User: The target is a DUF7716 domain-containing protein from Actinomycetes: MEMLLGRVLCTAGELPWTHALFAPPDSRFDDESLPVLVWDVDDVADGATDLPSQASVLGYEYVLGIDDVQSIVANARAQRPGATTADLLLAFQHYLARDAFVVWTR

The starting design is an 85-residue minibinder: SVVELLRAARYMINVTKKLMKDVERSGKPGWREVYARLEGLLAALLAVKASVEDPEVSPSVKEELVREGEVSFYEVKAYARGFLQ

Structure prediction before any mutation:
């Protein structure tokens, strides 16, 4: 399913946790309007660890599992119950850069 | 790079978790044995990811651990997919 990144973050809990996020190469992930793909990570042809054909046709690359996206969003909302899409985007960027959840309360 | 190694480890973990779900949902005779093998793989891959995340582990050791994890991953993945056919 092709979606905008902001939509993925806002609806993460409704997405299949066994799926993954794919995005254009060299994406900055600072734009909620970034087109992304949410797809079954294991829906690949044969033998090798190739991308799903849906990602390959678009030229998209693996970014993160949906279970990790769900954890990022849940953590952000636990810290800010009214977290905006912009807040979720910052939490997502932080996780990709630091491999750790953002910390907003010190 | 550490970022690329983490992406590889996370990808393998994600696929392994999905295979465990598929194997259990299949209900085929012998599914528990296949599931147990996937659990062993998952534990090994989580340990690889932890090592990649550890700043005290040298980059060359991180690369070696990921490569070893990839060998195990492809072997167990083929086994599980053969079961699911």
């Amino acid at each position: 399913m092709e979606m905008l990144l902001g939509r993925v973050l806002c609806t993460a809990g409704e997405l299949p946790w066994t799926h993954a996020l794919f995005a254009p190469p060299d994406s900055r992930f600072d734009d909620e309007s970034l087109p992304v793909l949410v797809w079954d990570v294991d829906d690949v042809a044969d033998g090798a660890t190739d991308l799903p054909s849906q990602a390959s046709v678009l030229g998209y690359e693996y970014v993160l599992g949906i279970d990790d996206v769900q954890s990022i969003v849940a953590n952000a909302r636990a810290q800010r119950p009214g977290a905006t899409t912009a807040d979720l985007l910052l939490a997502f960027q932080h996780y990709l850069a630091r491999d750790a959840f953002v910390v907003w309360t010190r | 790079s550490v970022v690329e190694l983490l992406r590889a480890a996370r990808y393998m973990i994600n696929v392994t978790k999905k295979l465990m779900k598929d194997v259990e949902r299949s209900g085929k005779p012998g599914w528990r044995e296949v599931y147990a093998r996937l659990e062993g793989l998952l534990a090994a891959l989580l340990a690889v990811k932890a090592s990649v995340e550890d700043p005290e582990v040298s980059p060359s050791v991180k690369e070696e651990l990921v490569r070893e994890g990839e060998v195990s991953f492809y072997e167990v993945k083929a086994y599980a997919r053969g079961f699911l056919q």

How does it sit on the target?

Expert: This helical binder has no reliably predicted placement, so its contacts cannot be assigned. Every structure and binding outcome discussed here is computed rather than measured.

User: Does Tyr11 to Trp, in the binder's first helix, weaken or strengthen the association?

Expert: It weakens the predicted association. Trp brings a larger ring system and removes the hydroxyl, but neither version docks convincingly, so contacts cannot explain the loss. The starting design remains the parent sequence, the best so far, on which each candidate is built.

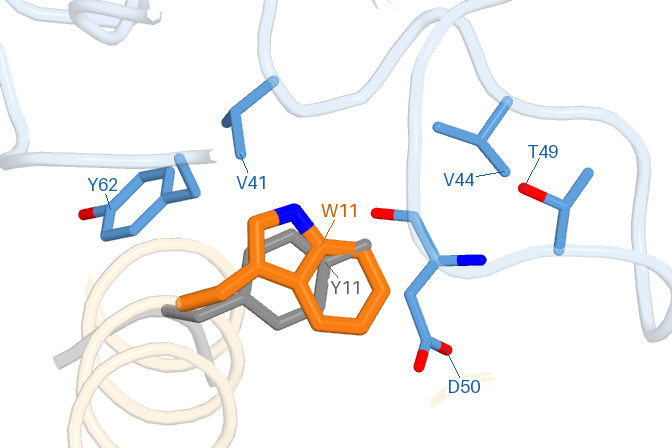
Tyr11 to Trp, with the old side chain gray, the new one orange and target residues blue, including Val41, Asp50 and Tyr62. The close-ups each come from a single predicted structure, whose polar contacts are dashed; the text counts only contacts that most of the models share.

User: Can I order Arg10 to Lys without worrying about losing binding?

Expert: No, binding is expected to drop. This first-helix replacement keeps the positive charge but trades a broad guanidinium group for an amine with fewer hydrogen-bonding options. Placement stays uncertain.

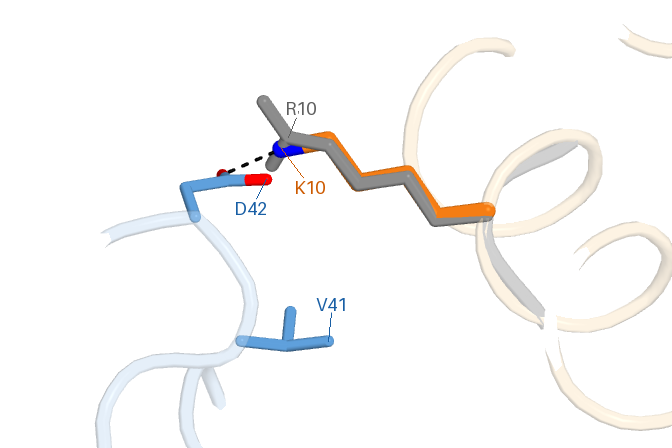
Arg10 to Lys, with the old binder laid onto the new pose, beside target Val41 and Asp42.

User: Tell me whether Tyr74 to Gln gains or loses affinity.

Expert: It loses predicted affinity. The third helix gives up an aromatic ring for a flexible amide, though no dependable pose shows what the ring contributes.

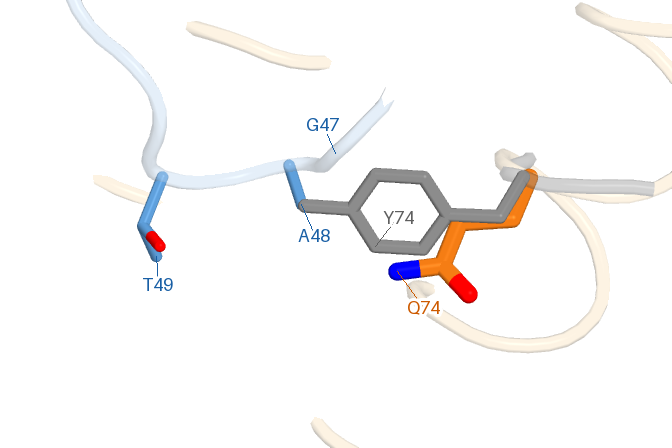
Tyr74 to Gln, near target Gly47, Ala48 and Thr49.

User: Imagine a candidate differing from the parent sequence only by Arg10 to Glu. How does its affinity compare?

Expert: Its computed affinity is lower, with docking still unresolved. Glu reverses the charge, but since Lys also does worse, charge alone probably isn't the explanation.

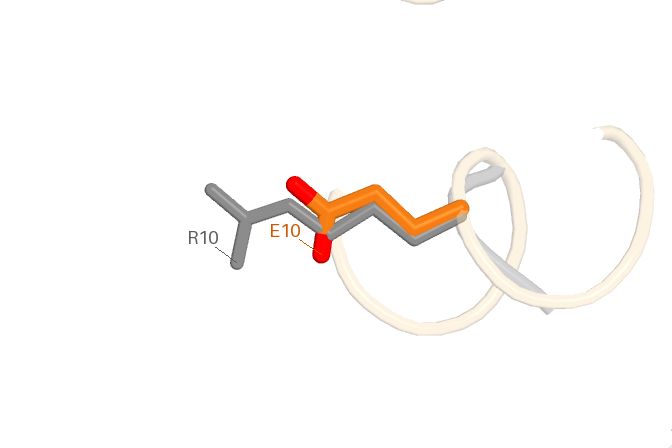
Arg10 to Glu, with the old binder overlaid on the new pose.

User: Would Ser51 to Ala count as affinity-maturing?

Expert: No, predicted affinity stays about flat. The replacement removes a hydroxyl from the second helix, and Ala makes no consistent target contact. The parent sequence keeps Ser.

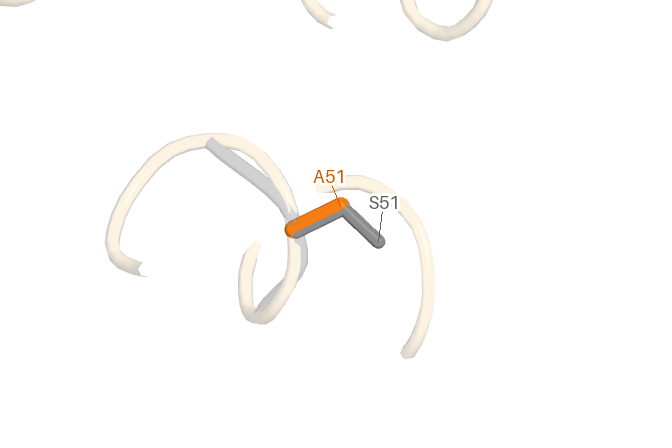
Ser51 to Ala, with the old binder superimposed on the new pose.

User: If the binder carries Lys21 to Gly, does binding get stronger?

Expert: No, it is predicted to weaken. Gly removes a long, positive side chain and may loosen the first helix, but there is no trustworthy pose to check.

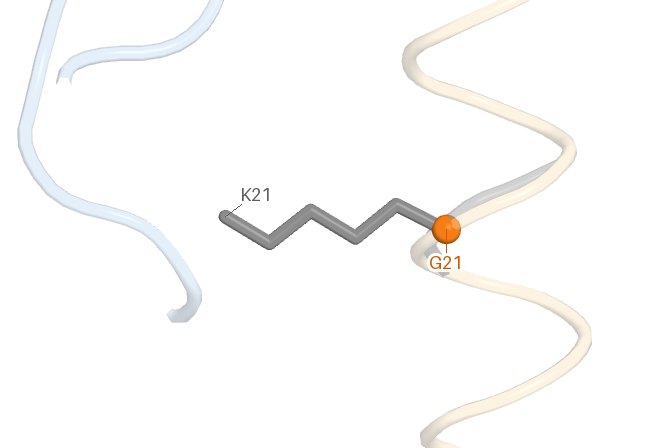
Lys21 to Gly, with the old binder aligned to the new pose.

User: Does Tyr11 to Ser weaken or strengthen the association?

Expert: It weakens the modelled association. Ser keeps a hydroxyl without Tyr's ring or reach, and its partners cannot be identified.

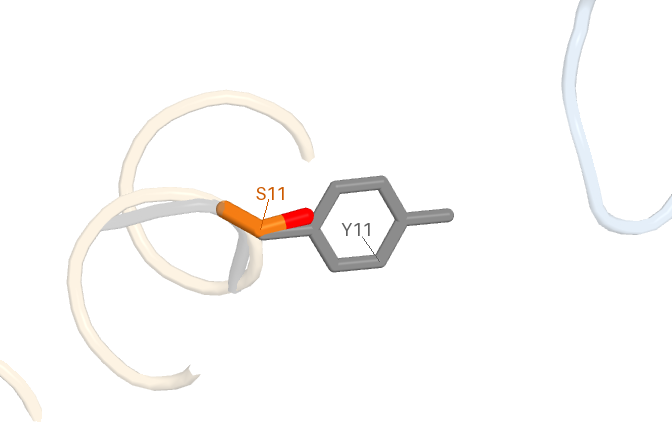
Tyr11 to Ser, with the old binder overlaid on the new pose.

User: Can I order Tyr11 to Ala without risking binding?

Expert: No, predicted binding drops, again without a settled placement. With Trp, Ser and Ala all worse, Tyr's particular size and shape may matter.

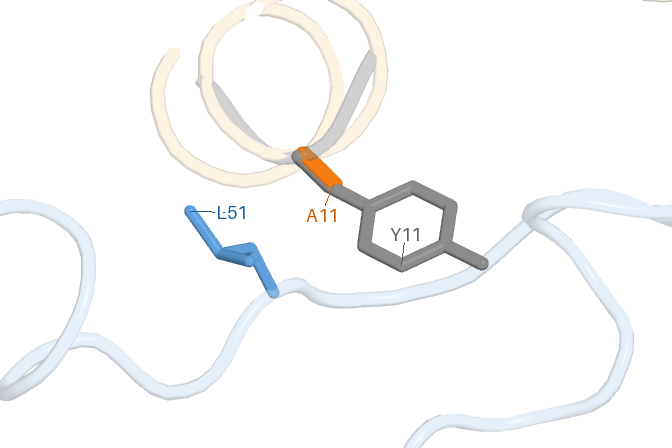
Tyr11 to Ala, with the old binder laid onto the new pose, near target Leu51.

User: Does Val15 to Glu gain or lose affinity?

Expert: It loses computed affinity. A small hydrophobic group on the first helix becomes a carboxylate, which might suit this acidic target poorly, though no reliable contacts confirm that.

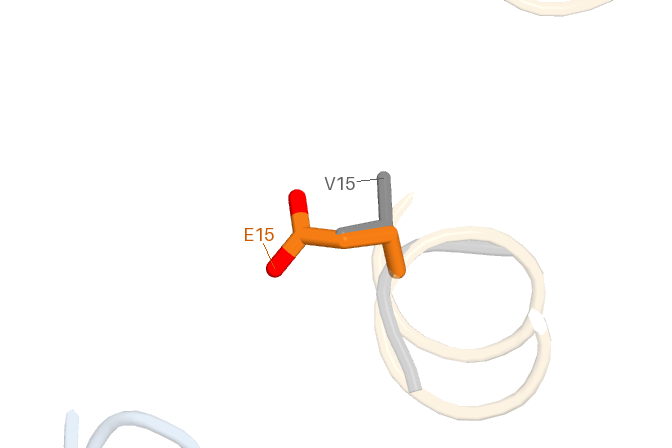
Val15 to Glu, with the old binder superimposed on the new pose.

User: Suppose the only replacement is Arg10 to Val. How does affinity compare?

Expert: It is predicted to be lower. Val is short, branched and uncharged. Docking remains uncertain, but Lys, Glu and Val all lack Arg's guanidinium group, suggesting that it matters. The parent sequence is still the starting design.

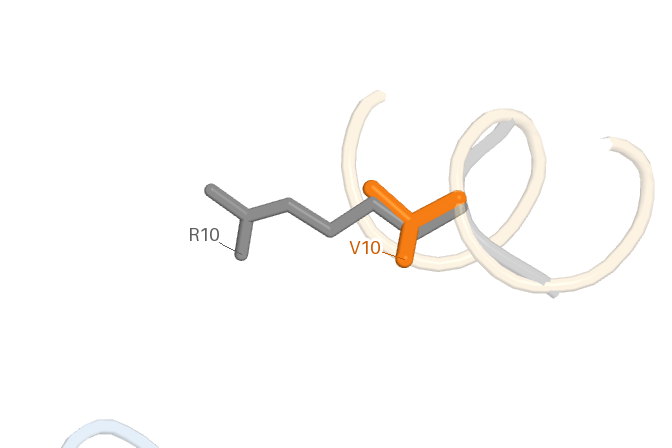
Arg10 to Val, with the old binder aligned to the new pose.

User: Is Lys77 to Arg an affinity-maturing replacement?

Expert: Yes, predicted affinity rises greatly, and this candidate becomes the parent sequence. The binder now adopts a well-defined pose, with Arg77 on its third helix just grazing target Asp42 and Asp50. Guanidinium may engage these loop carboxylates more readily than Lys does, although such light contact hardly explains so large a gain.

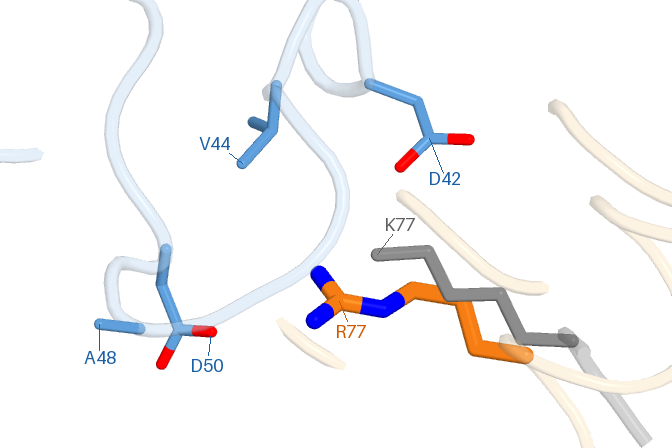
Lys77 to Arg, beside target Asp42, Val44, Ala48 and Asp50.

User: If the binder carries Val15 to Trp, does it bind more strongly?

Expert: No, predicted binding weakens sharply. In the parent sequence, Val15 rests against target Val41 and Asp42. With Trp, the binder loses its defined placement, perhaps because the bulky ring cannot fit there.

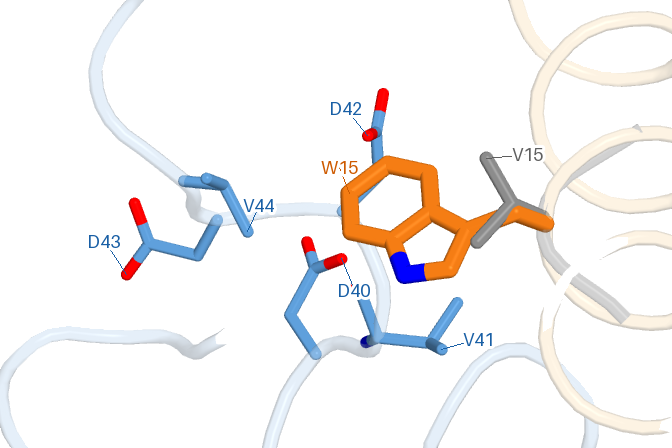
Val15 to Trp, laid onto the earlier design's pose, with target Asp40 through Val44.

User: Does Arg25 to Glu weaken or strengthen the association?

Expert: It strengthens the predicted association and is carried forward. Neither residue at this first-helix position consistently touches the target. Elsewhere, the backbone of binder Arg10 gains a hydrogen bond to target Tyr62, so the benefit may be indirect.

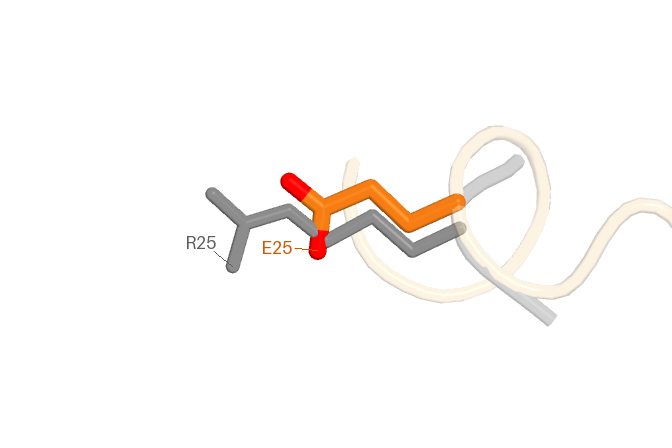
Arg25 to Glu, with no target residue close enough to draw.

User: Can I order Lys49 to Thr without losing binding?

Expert: No, binding is expected to fall steeply. Binder Lys49, on the second helix, forms a salt bridge with target Asp99, whereas short, neutral Thr has no lasting contact. Binder Arg10 also loses its hydrogen bond to the backbone of target Tyr95, and binder Arg77 its salt bridge to target Asp42. Lys49 may therefore steady the wider interface, and it stays.

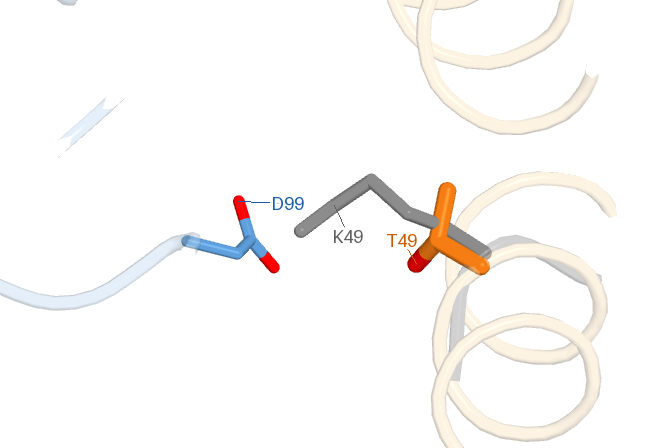
Lys49 to Thr, beside target Asp99.

User: Tell me whether Asn14 to Phe gains or loses affinity.

Expert: It loses a great deal of predicted affinity. Binder Asn14, on the first helix, lies against target Val41 and Tyr62 and hydrogen-bonds to the latter. Phe keeps Val41 but exchanges Tyr62 for target Trp17, Thr18, Gly65 and Asp67.

Binder Lys18 gains contact with target Trp17 and a salt bridge to Asp42. However, binder Arg7 and the Arg10 backbone lose their interactions with target Tyr62, and binder Val15 leaves target Asp42. The new contacts apparently cannot compensate, so Asn stays.

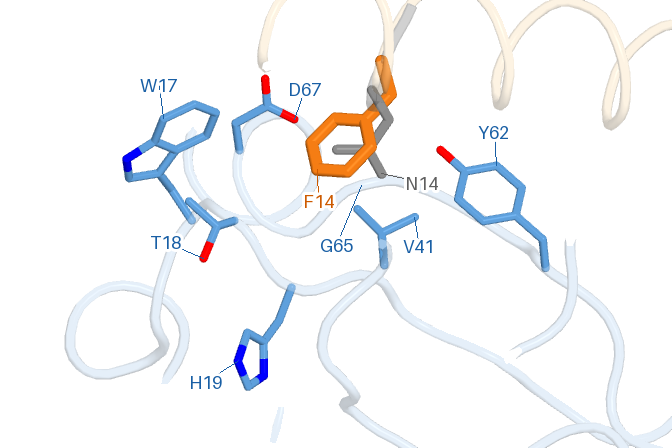
Asn14 to Phe, among target residues including Trp17, Val41, Tyr62 and Asp67.

User: Imagine the parent sequence with only Glu53 to Ala. How does its affinity compare?

Expert: Its modelled affinity is much higher, making it the new parent sequence. Binder Glu53, on the second helix, presses against target Asp99, bringing two negative charges together. Ala only brushes that residue, probably relieving the repulsion. Binder Lys49 now also packs against target Asp99, and binder Lys17 against target Trp17.

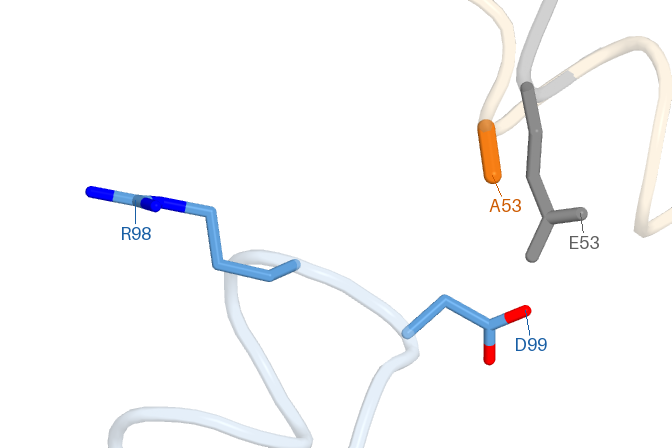
Glu53 to Ala, near target Arg98 and Asp99.

User: With Arg81 to Ser, does binding get stronger?

Expert: No, it is predicted to weaken, so Arg stays. From the third helix, binder Arg81 forms a salt bridge with target Asp42 and hydrogen-bonds to the backbone of Asp42 and Val44. Ser keeps none of this. Binder Asp22 also ends up near the like-charged target Asp42, while binder Val15 and Lys17 lose their packing against target Asp42 and Trp17, respectively.

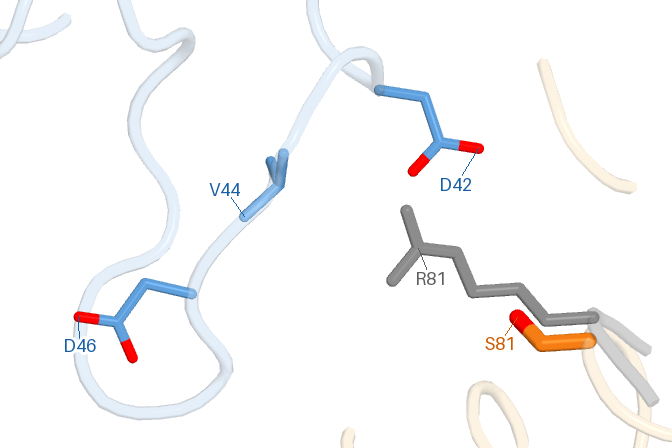
Arg81 to Ser, beside target Asp42, Val44 and Asp46.

User: Which candidate is best overall?

Expert: The one combining Lys77 to Arg, Arg25 to Glu and Glu53 to Ala ranks far above the start and has a confidently predicted interface: SVVELLRAARYMINVTKKLMKDVEESGKPGWREVYARLEGLLAALLAVKASVADPEVSPSVKEELVREGEVSFYEVRAYARGFLQ

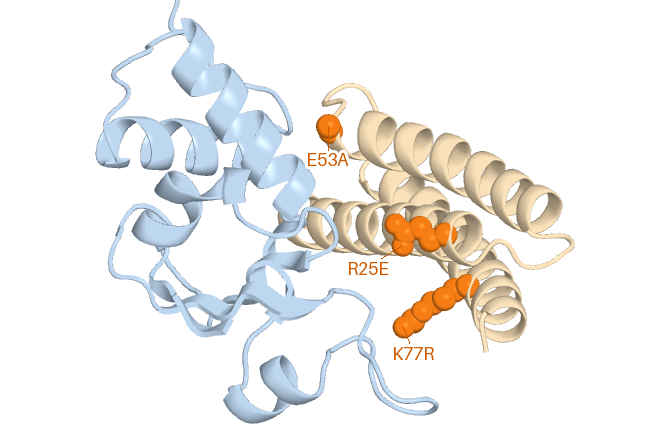
The whole final complex, with the target pale blue, the binder pale orange and side chains that differ from the start as orange spheres.

User: What does this target want from a binder?

Expert: The predictions favor long, positive side chains facing its acidic loops. Binder Arg77 pairs with target Asp50, Arg81 with target Asp42, and Lys49 with target Asp99. Binder Arg10 also pairs with Asp99 while hydrogen-bonding to the target backbone at Tyr95 and Leu96. Arg is preferred over Lys at positions 10 and 77. Binder Arg7, Lys17 and Lys18 add salt bridges to target Glu61, Asp67 and Asp40, respectively, though no candidate tests them.

Between these charges, the models favor a close fit. Binder Tyr11 and the small, polar Asn14 lie against target Val41 and Tyr62, with compact Val15 alongside. Binder Tyr74 hydrogen-bonds to target Asp50, and the long side chain of binder Lys21 rests on target Trp17 and Thr18.

The predictions argue against bulky rings at binder positions 14 and 15, replacing either interface tyrosine, or shortening the positive side chains at 10, 21, 49 and 81. Negative charge is acceptable away from the interface, as at position 25, but is best avoided at 15 and at 53, where small, neutral Ala is favored beside target Asp99.